The target is an HTH araC/xylS-type domain-containing protein from Oxalobacteraceae.

Target sequence: MTIRVHHPLHLLRLRFPVMFRITVLNGTLYLRNHGASKKLLCGESTAVPAFLRFDCDVMPLQHRAAEFSLEVASAPVDAHQVTERKKEWSRPLAQHIFMSPQGSWTAACVAHQWQVTPQKARARLFAEGEALRSLVREQRVAHALYMAARADGSDSHDLATIAVRSGFASMAAFSDICEEMTGVPADAFLQ

Starting minibinder sequence: PRLLTLEQLIEFYRKNPEFFLAAIAAAGGASASYYSVSSEDIARYLRKFLNDEEIEEFLRRIR

Structure prediction before any mutation:
Amino acid sequence: MTIRVHHPLHLLRLRFPVMFRITVLNGTLYLRNHGASKKLLCGESTAVPAFLRFDCDVMPLQHRAAEFSLEVASAPVDAHQVTERKKEWSRPLAQHIFMSPQGSWTAACVAHQWQVTPQKARARLFAEGEALRSLVREQRVAHALYMAARADGSDSHDLATIAVRSGFASMAAFSDICEEMTGVPADAFLQ
Amino acid sequence: PRLLTLEQLIEFYRKNPEFFLAAIAAAGGASASYYSVSSEDIARYLRKFLNDEEIEEFLRRIR
């Protein structure tokens, strides 16, 4: 499936559970993290570190939809990219949610996996600056983007199918969360 | 109730092998490439979800 972005789209507070490479197929992307900004033109690519929050603007050309692809990336040669190793509970959990985004990710289920009480599970996440509900929503959005923009393009799905397979109750629920995160409707995906 | 079952894990791996291996490599705490993930690494990761019999079945079915 290919999602074509016909109007400017502003994605805020994205975070992938593993390193991805983003490649611009058409249009322009702007990636922002902590005041740093990077512009990607057609044909350019960049790696986004695992579990790093960023904002992304997707800008179509006047007569053509913007398009981008995602693929899993290997870590760059060293850089001593010191990611926050201290999120030892949240990082694996984010990966697990991404692997099964339709699952019922309650504190009780997480607590069972960790062999602790639900209160302790929430406290572990809170100590790392995370909340379970926000983490689930974030990773469901990440999964939807990955399905929509996979570089191998083997699956062709409409946006409603992507939303349901990513754990949203409906296309409307997905659009509401995208709007909440971006401040603008997800209409660009529907056109 | 399990968060991920044997069947869900096999299906996810078959559709997303690079993602699965990258997640395992990242769990090892290194910036290692998913190309270096061994069967022992997979087994160690799967012990969070599966018993030994299920892990052996997973490894058999993904060959």

None of these binders has been made or tested, so every structure and binding outcome here is a prediction.

Could you say whether the binder attaches better after S31->N, at a loop serine that only grazes target Q81?

No, it is predicted to attach about as before. The asparagine finds no lasting partner, which suggests this position contributes little. The parent sequence keeps S31.

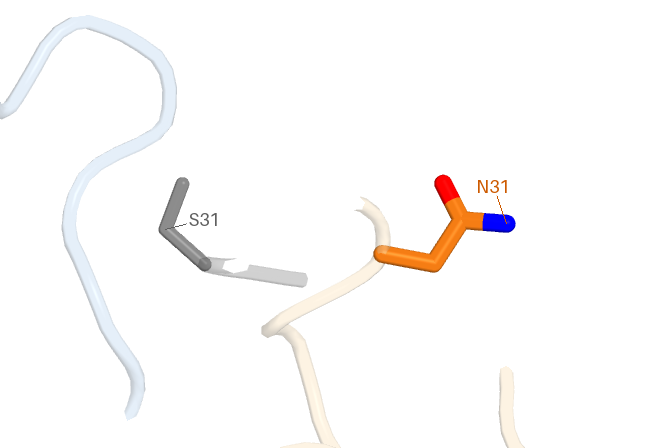
S31->N with the old binder laid onto the new pose, the old side chain in gray and the new in orange; target residues would be blue, but none is close enough to draw. Each close-up shows one of several predicted models, with close polar atoms joined by dashes; the text follows the consensus of the predictions, so the two can differ.

Does L4->Y, at a loop leucine resting against target M99 and S100, weaken the interaction?

Yes, the predicted interaction weakens, and the variant cannot be placed reliably on the target. The larger, more rigid ring may not fit where leucine does, so L4 stays.

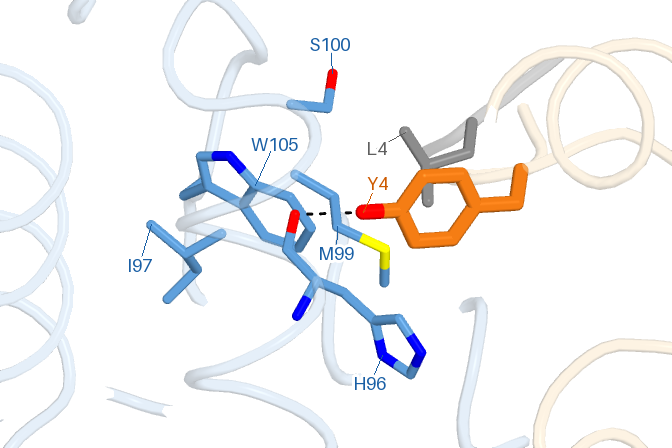
L4->Y beside target H96, I97, M99, S100 and W105.

How does L9->Y, at a first-helix leucine with no steady hold on the target, change affinity?

It probably raises it, according to the prediction. Y9 lies against target H96 and hydrogen-bonds to it, plausibly giving an idle position an anchor. The binder also shifts, gaining backbone hydrogen bonds with target Q113 and Q95 while losing its bonds to R150. Y9 enters the parent sequence.

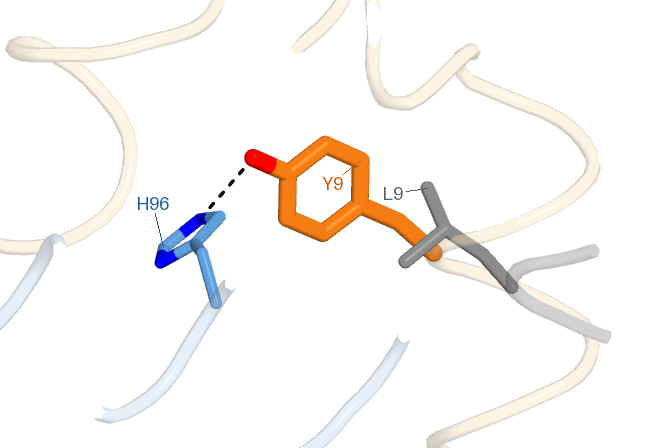
L9->Y beside target H96.

Does Y9->F, at the tyrosine that touches and hydrogen-bonds to target H96, damage binding?

It does; predicted binding suffers. Phenylalanine still meets H96 but lacks the hydroxyl for the hydrogen bond, and binder F20 loses contact with target M99. This trial suggests that the hydroxyl matters beyond the ring alone, and Y9 is retained.

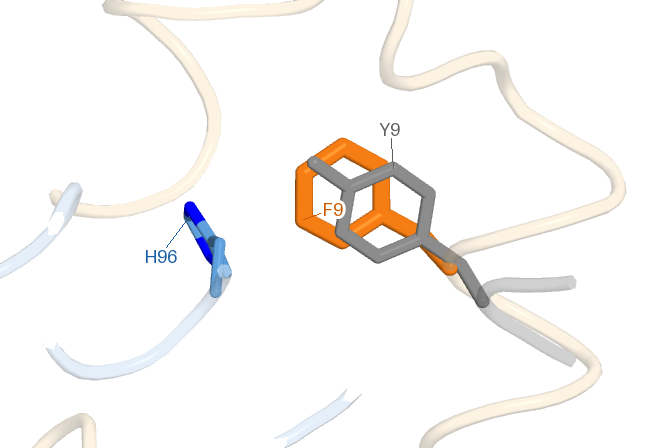
Y9->F beside target H96.

Binder F19, in the second helix, nestles among target P17, V18, V72, F98 and M99. How does the F19->D variant fare against the parent sequence?

It fares far worse in the prediction, with no dependable binding arrangement. Burying a small charged group in this hydrophobic patch would cost hydration and leave space unfilled. The mutation is dropped.

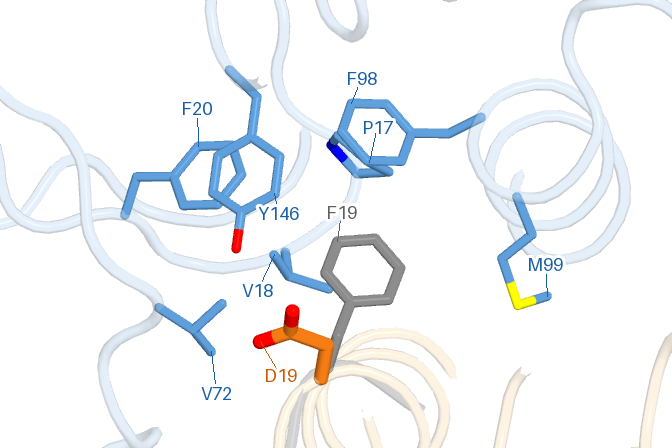
F19->D laid onto the earlier design's pose, among target P17, V18, F20, V72, F98, M99 and Y146.

Does the binder attach better after Y35->F, at a loop tyrosine lying against target S74?

No, the modelled attachment is about the same. Phenylalanine keeps the S74 contact, so this hydroxyl appears dispensable. The parent sequence is unchanged.

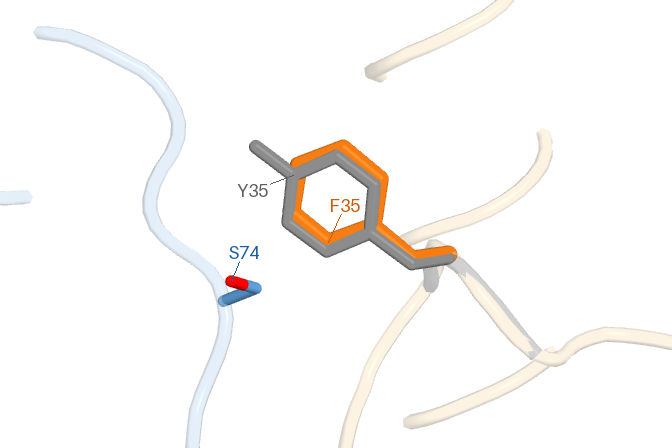
Y35->F beside target S74.

Does A27->R, at a second-helix alanine just brushing target P92 and Q95, weaken the interaction?

Yes, it is predicted to weaken it. Arginine reaches P92, but a long charged side chain may be awkward to accommodate so near the target's helix. A27 stays.

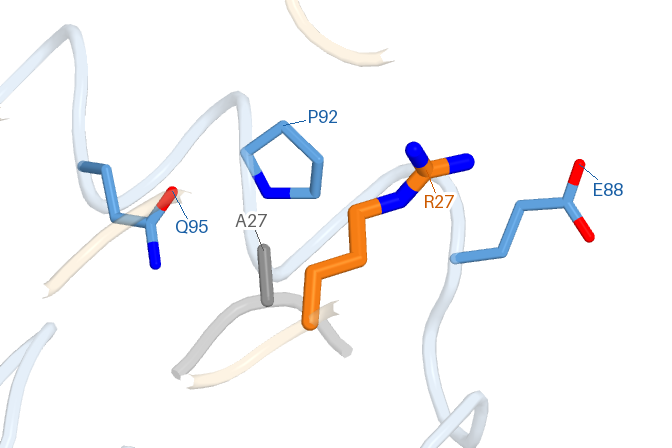
A27->R near target E88, P92 and Q95.

Binder F49, in the third helix, contacts target P92, H96, Q113 and W114, and makes a backbone hydrogen bond with Q113. How does F49->T change affinity?

Predicted affinity is essentially unchanged. Threonine keeps only the Q113 contact and bond, while new contacts elsewhere, including binder K48 with target P92, may compensate. The ring seems replaceable, but the parent sequence keeps it.

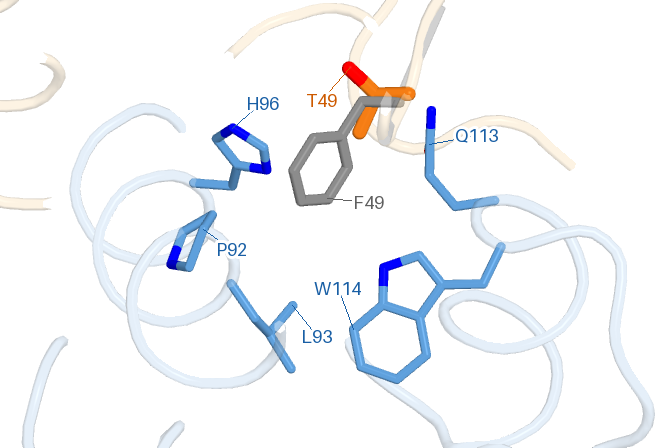
F49->T near target P92, L93, H96, Q113 and W114.

Binder Y45, also in the third helix, lies across target P92, Q95 and H96 and hydrogen-bonds to Q95. Does Y45->H damage binding?

It does; predicted binding suffers badly, and the binder's placement becomes uncertain. Histidine is shorter and more polar, and probably cannot reproduce both the packing and the hydrogen bond. Y45 is kept.

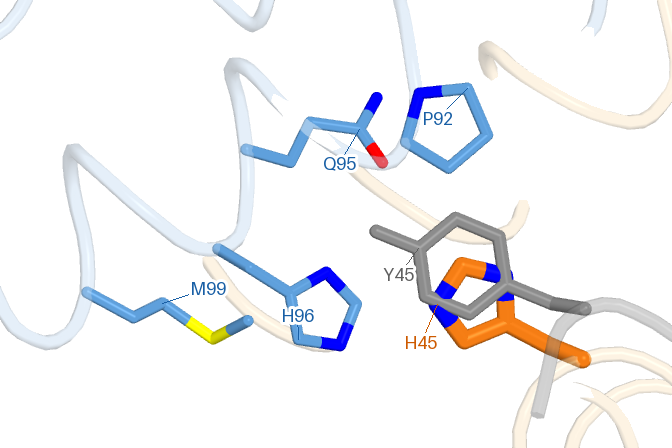
Y45->H near target P92, Q95, H96 and M99.

Binder A23, in the second helix, touches target Q95 and makes a backbone hydrogen bond with it. How does the A23->M variant compare with the parent sequence?

It is predicted to fare better. Methionine preserves both interactions and extends to target V18 and M99, while binder F19 trades M99 for target F20 and Y146. The flexible nonpolar chain likely fills space that alanine leaves empty. M23 is carried forward.

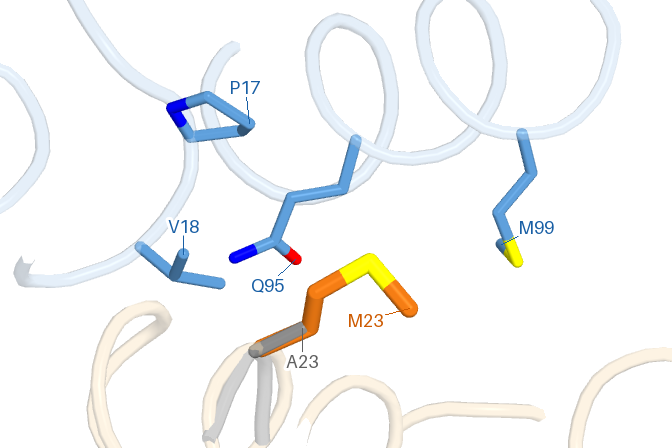
A23->M among target P17, V18, Q95 and M99.

Does the binder attach better after Y34->H, at a loop tyrosine touching target A73 and S74?

No, it is expected to attach about as before. Histidine holds on to S74 alone, suggesting that the A73 contact adds little. The mutation is not adopted.

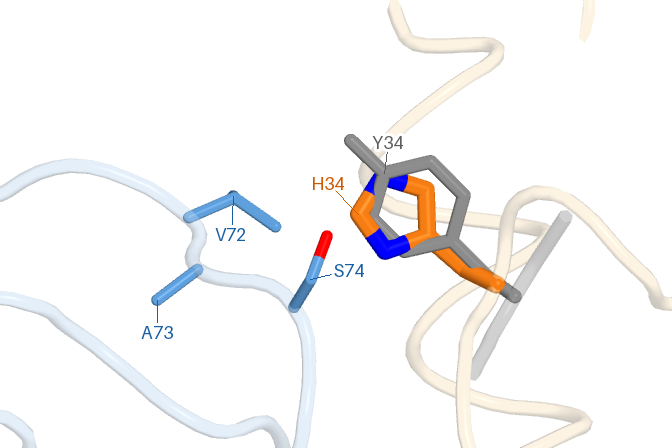
Y34->H near target V72, A73 and S74.

Binder Y9 bonds to target H96, M23 contacts target V18, Q95 and M99, and third-helix K48 leans on target E88 and W89. Do Y9->L, M23->A and K48->H together weaken the interaction?

Yes, the computed interaction weakens. L9 loses H96, and A23 retains only Q95. H48 hydrogen-bonds to the backbone of target E88 and touches W89 and P92. Undoing two earlier gains is the likely cause, although this trial cannot separate out the effect of H48. None of the three is kept.

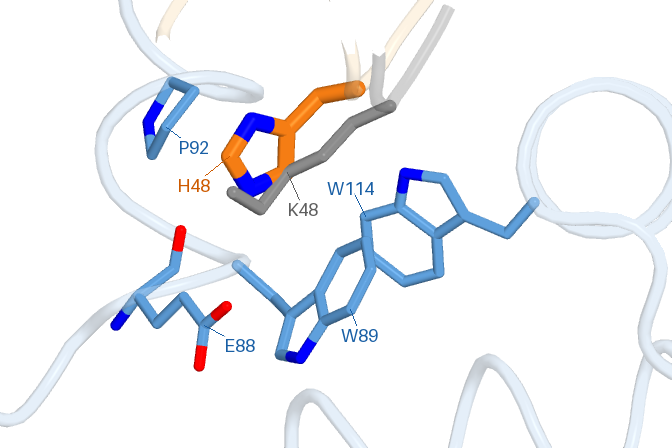
K48->H near target E88, W89, P92 and W114.

How does Y45->S, at the tyrosine spanning target P92, Q95 and H96 and bonded to Q95, change affinity?

It probably lowers it sharply, going by the prediction. Serine makes no lasting contact, the binder shifts, and its M23 loses the V18 contact and the Q95 bond. Together with the histidine result, this suggests the site needs tyrosine's size and reach as well as a polar group. Y45 remains.

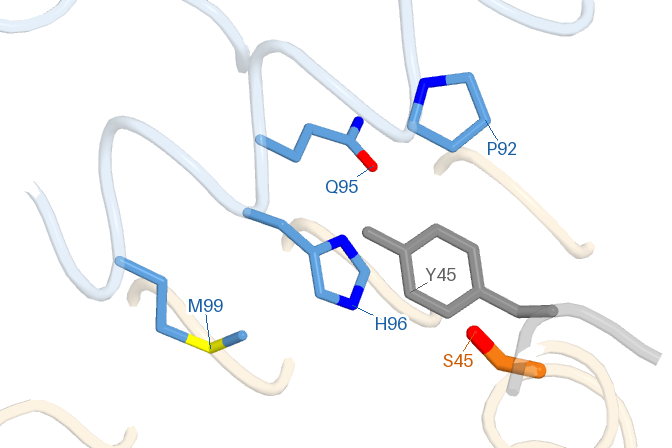
Y45->S near target P92, Q95, H96 and M99.

Does E18->L, at a second-helix glutamate that only skims target V72, damage binding?

It doesn't; predicted binding improves. Leucine also only skims V72, so its own contacts do not explain the gain, though neighboring F19 picks up target P17. Removing a charge beside the hydrophobic patch may help. L18 joins the parent sequence.

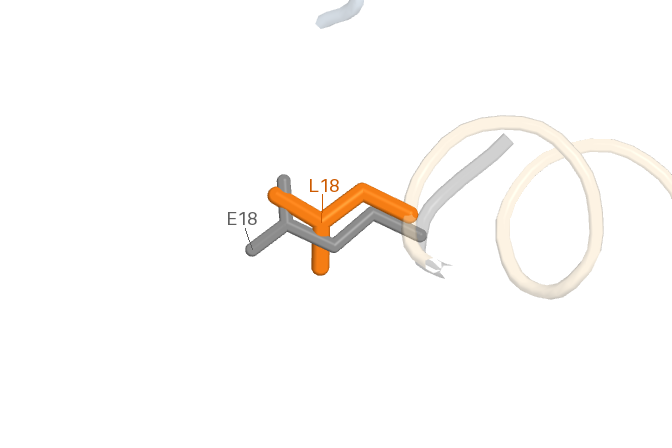
E18->L, with no target residue close enough to draw.

Binder P1 grazes target H112, L18 grazes V72, and F49 contacts P92, H96 and Q113. How does a variant with P1->M, L18->K and F49->D fare against the parent sequence?

It fares far worse in the model. M1 gains contact and a backbone hydrogen bond with H112, K18 meets V72, and D49 keeps only a hydrogen bond to Q113. Binder L3 loses target C109, and L4 loses S100 and W105. New charges near nonpolar surfaces and the disturbed N-terminal loop could both contribute, but no single mutation can be blamed. All three are discarded.

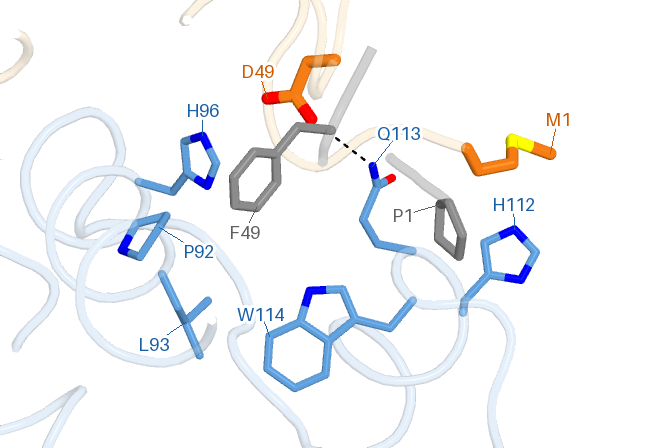
F49->D and P1->M near target P92, L93, H96, H112, Q113 and W114.

Binder F19 sits among target P17, V18, F20, V72, F98 and Y146, while Y34 touches V72, A73 and S74, and Y35 touches S74 and V77. Does the binder attach better after F19->I, Y34->I and Y35->E?

Yes, it is predicted to attach better. I19 retains V72, F98 and Y146, I34 keeps its S74 contact and backbone hydrogen bond, and E35 has no steady partner. Elsewhere, binder F12 gains target F98, M23 gains P17, and N16 bonds to R150 again. Smaller side chains may let the binder settle more snugly, but the credit belongs to the set, and all three are carried forward.

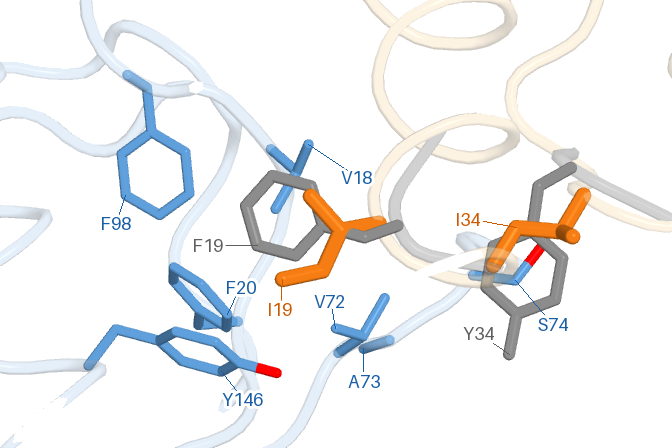
F19->I and Y34->I near target V18, F20, V72, A73, S74, F98 and Y146.

Binder L4 contacts target H96, M99, S100 and W105, loop residue A32 brushes S74, A75 and Q81, and K48 touches E88 and W89. Do L4->Q, A32->W and K48->M together weaken the interaction?

Yes, they weaken the predicted interaction greatly. Q4 retains only S100, W32 reaches V77, and M48 contacts W89 and P92 but not E88. Binder L3 also loses its backbone bond with target Q113. Putting a polar group in leucine's largely hydrophobic site is a plausible cause, though the trial does not isolate it. The parent sequence stands.

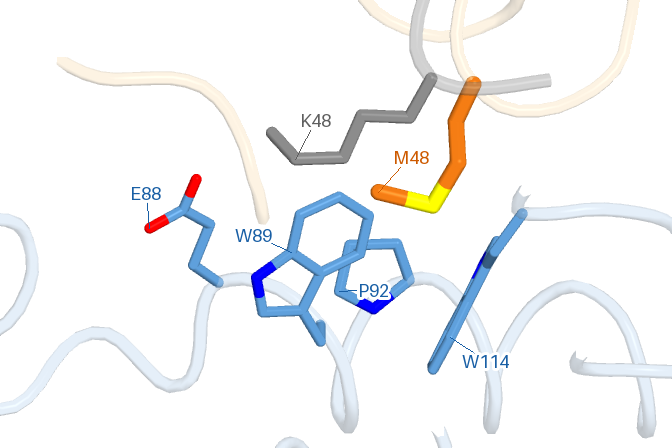
K48->M near target E88, W89, P92 and W114.

How does A27->S, at the alanine lightly touching target P92 and Q95, change affinity?

The prediction is that it probably lowers it. Serine adds a hydrogen bond to Q95, but binder L3, Y45 and K48 lose target C109, P92 and E88, respectively. With arginine also unfavorable, this position seems to prefer a small nonpolar residue, and A27 stays.

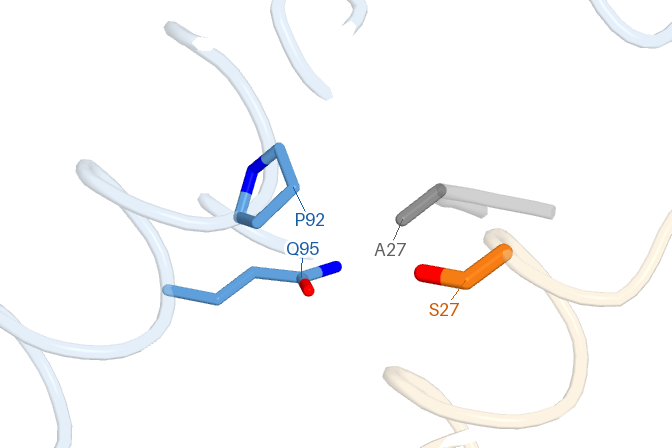
A27->S beside target P92 and Q95.

Which design is best overall?

It is the one carrying L9->Y, E18->L, F19->I, A23->M, Y34->I and Y35->E. It is predicted to bind far better than the starting binder, with a confidently modelled interface.

Final sequence: PRLLTLEQYIEFYRKNPLIFLAMIAAAGGASASIESVSSEDIARYLRKFLNDEEIEEFLRRIR

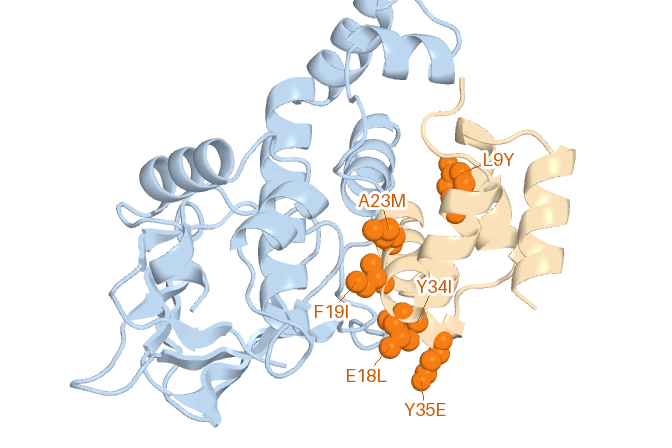
The whole final complex, with the target pale blue, the binder pale orange and the side chains that differ from the start as orange spheres.

What does this target want from a binder?

The predictions favor nonpolar coverage of the surface around target V18, V72, F98, M99 and Y146, supplied by binder F12, I19, F20, A22 and M23. Position 19 accepts phenylalanine or isoleucine, 23 does better with methionine than alanine, and nearby 18 prefers leucine to glutamate. Binder L3 and L4 extend the hydrophobic contact to target W105 and its surroundings.

They also favor tyrosines at binder positions 9 and 45, which combine ring packing with hydrogen bonds to target H96 and Q95, respectively. Binder positions 31, 34, 35 and 49 tolerate the single mutations tried there.

The changes the predictions disfavor are aspartate at 19, tyrosine at 4, removing the hydroxyl at 9, shortening Y45, and arginine or serine at 27. An added hydrogen bond does not guarantee better predicted binding, especially when packing is lost elsewhere.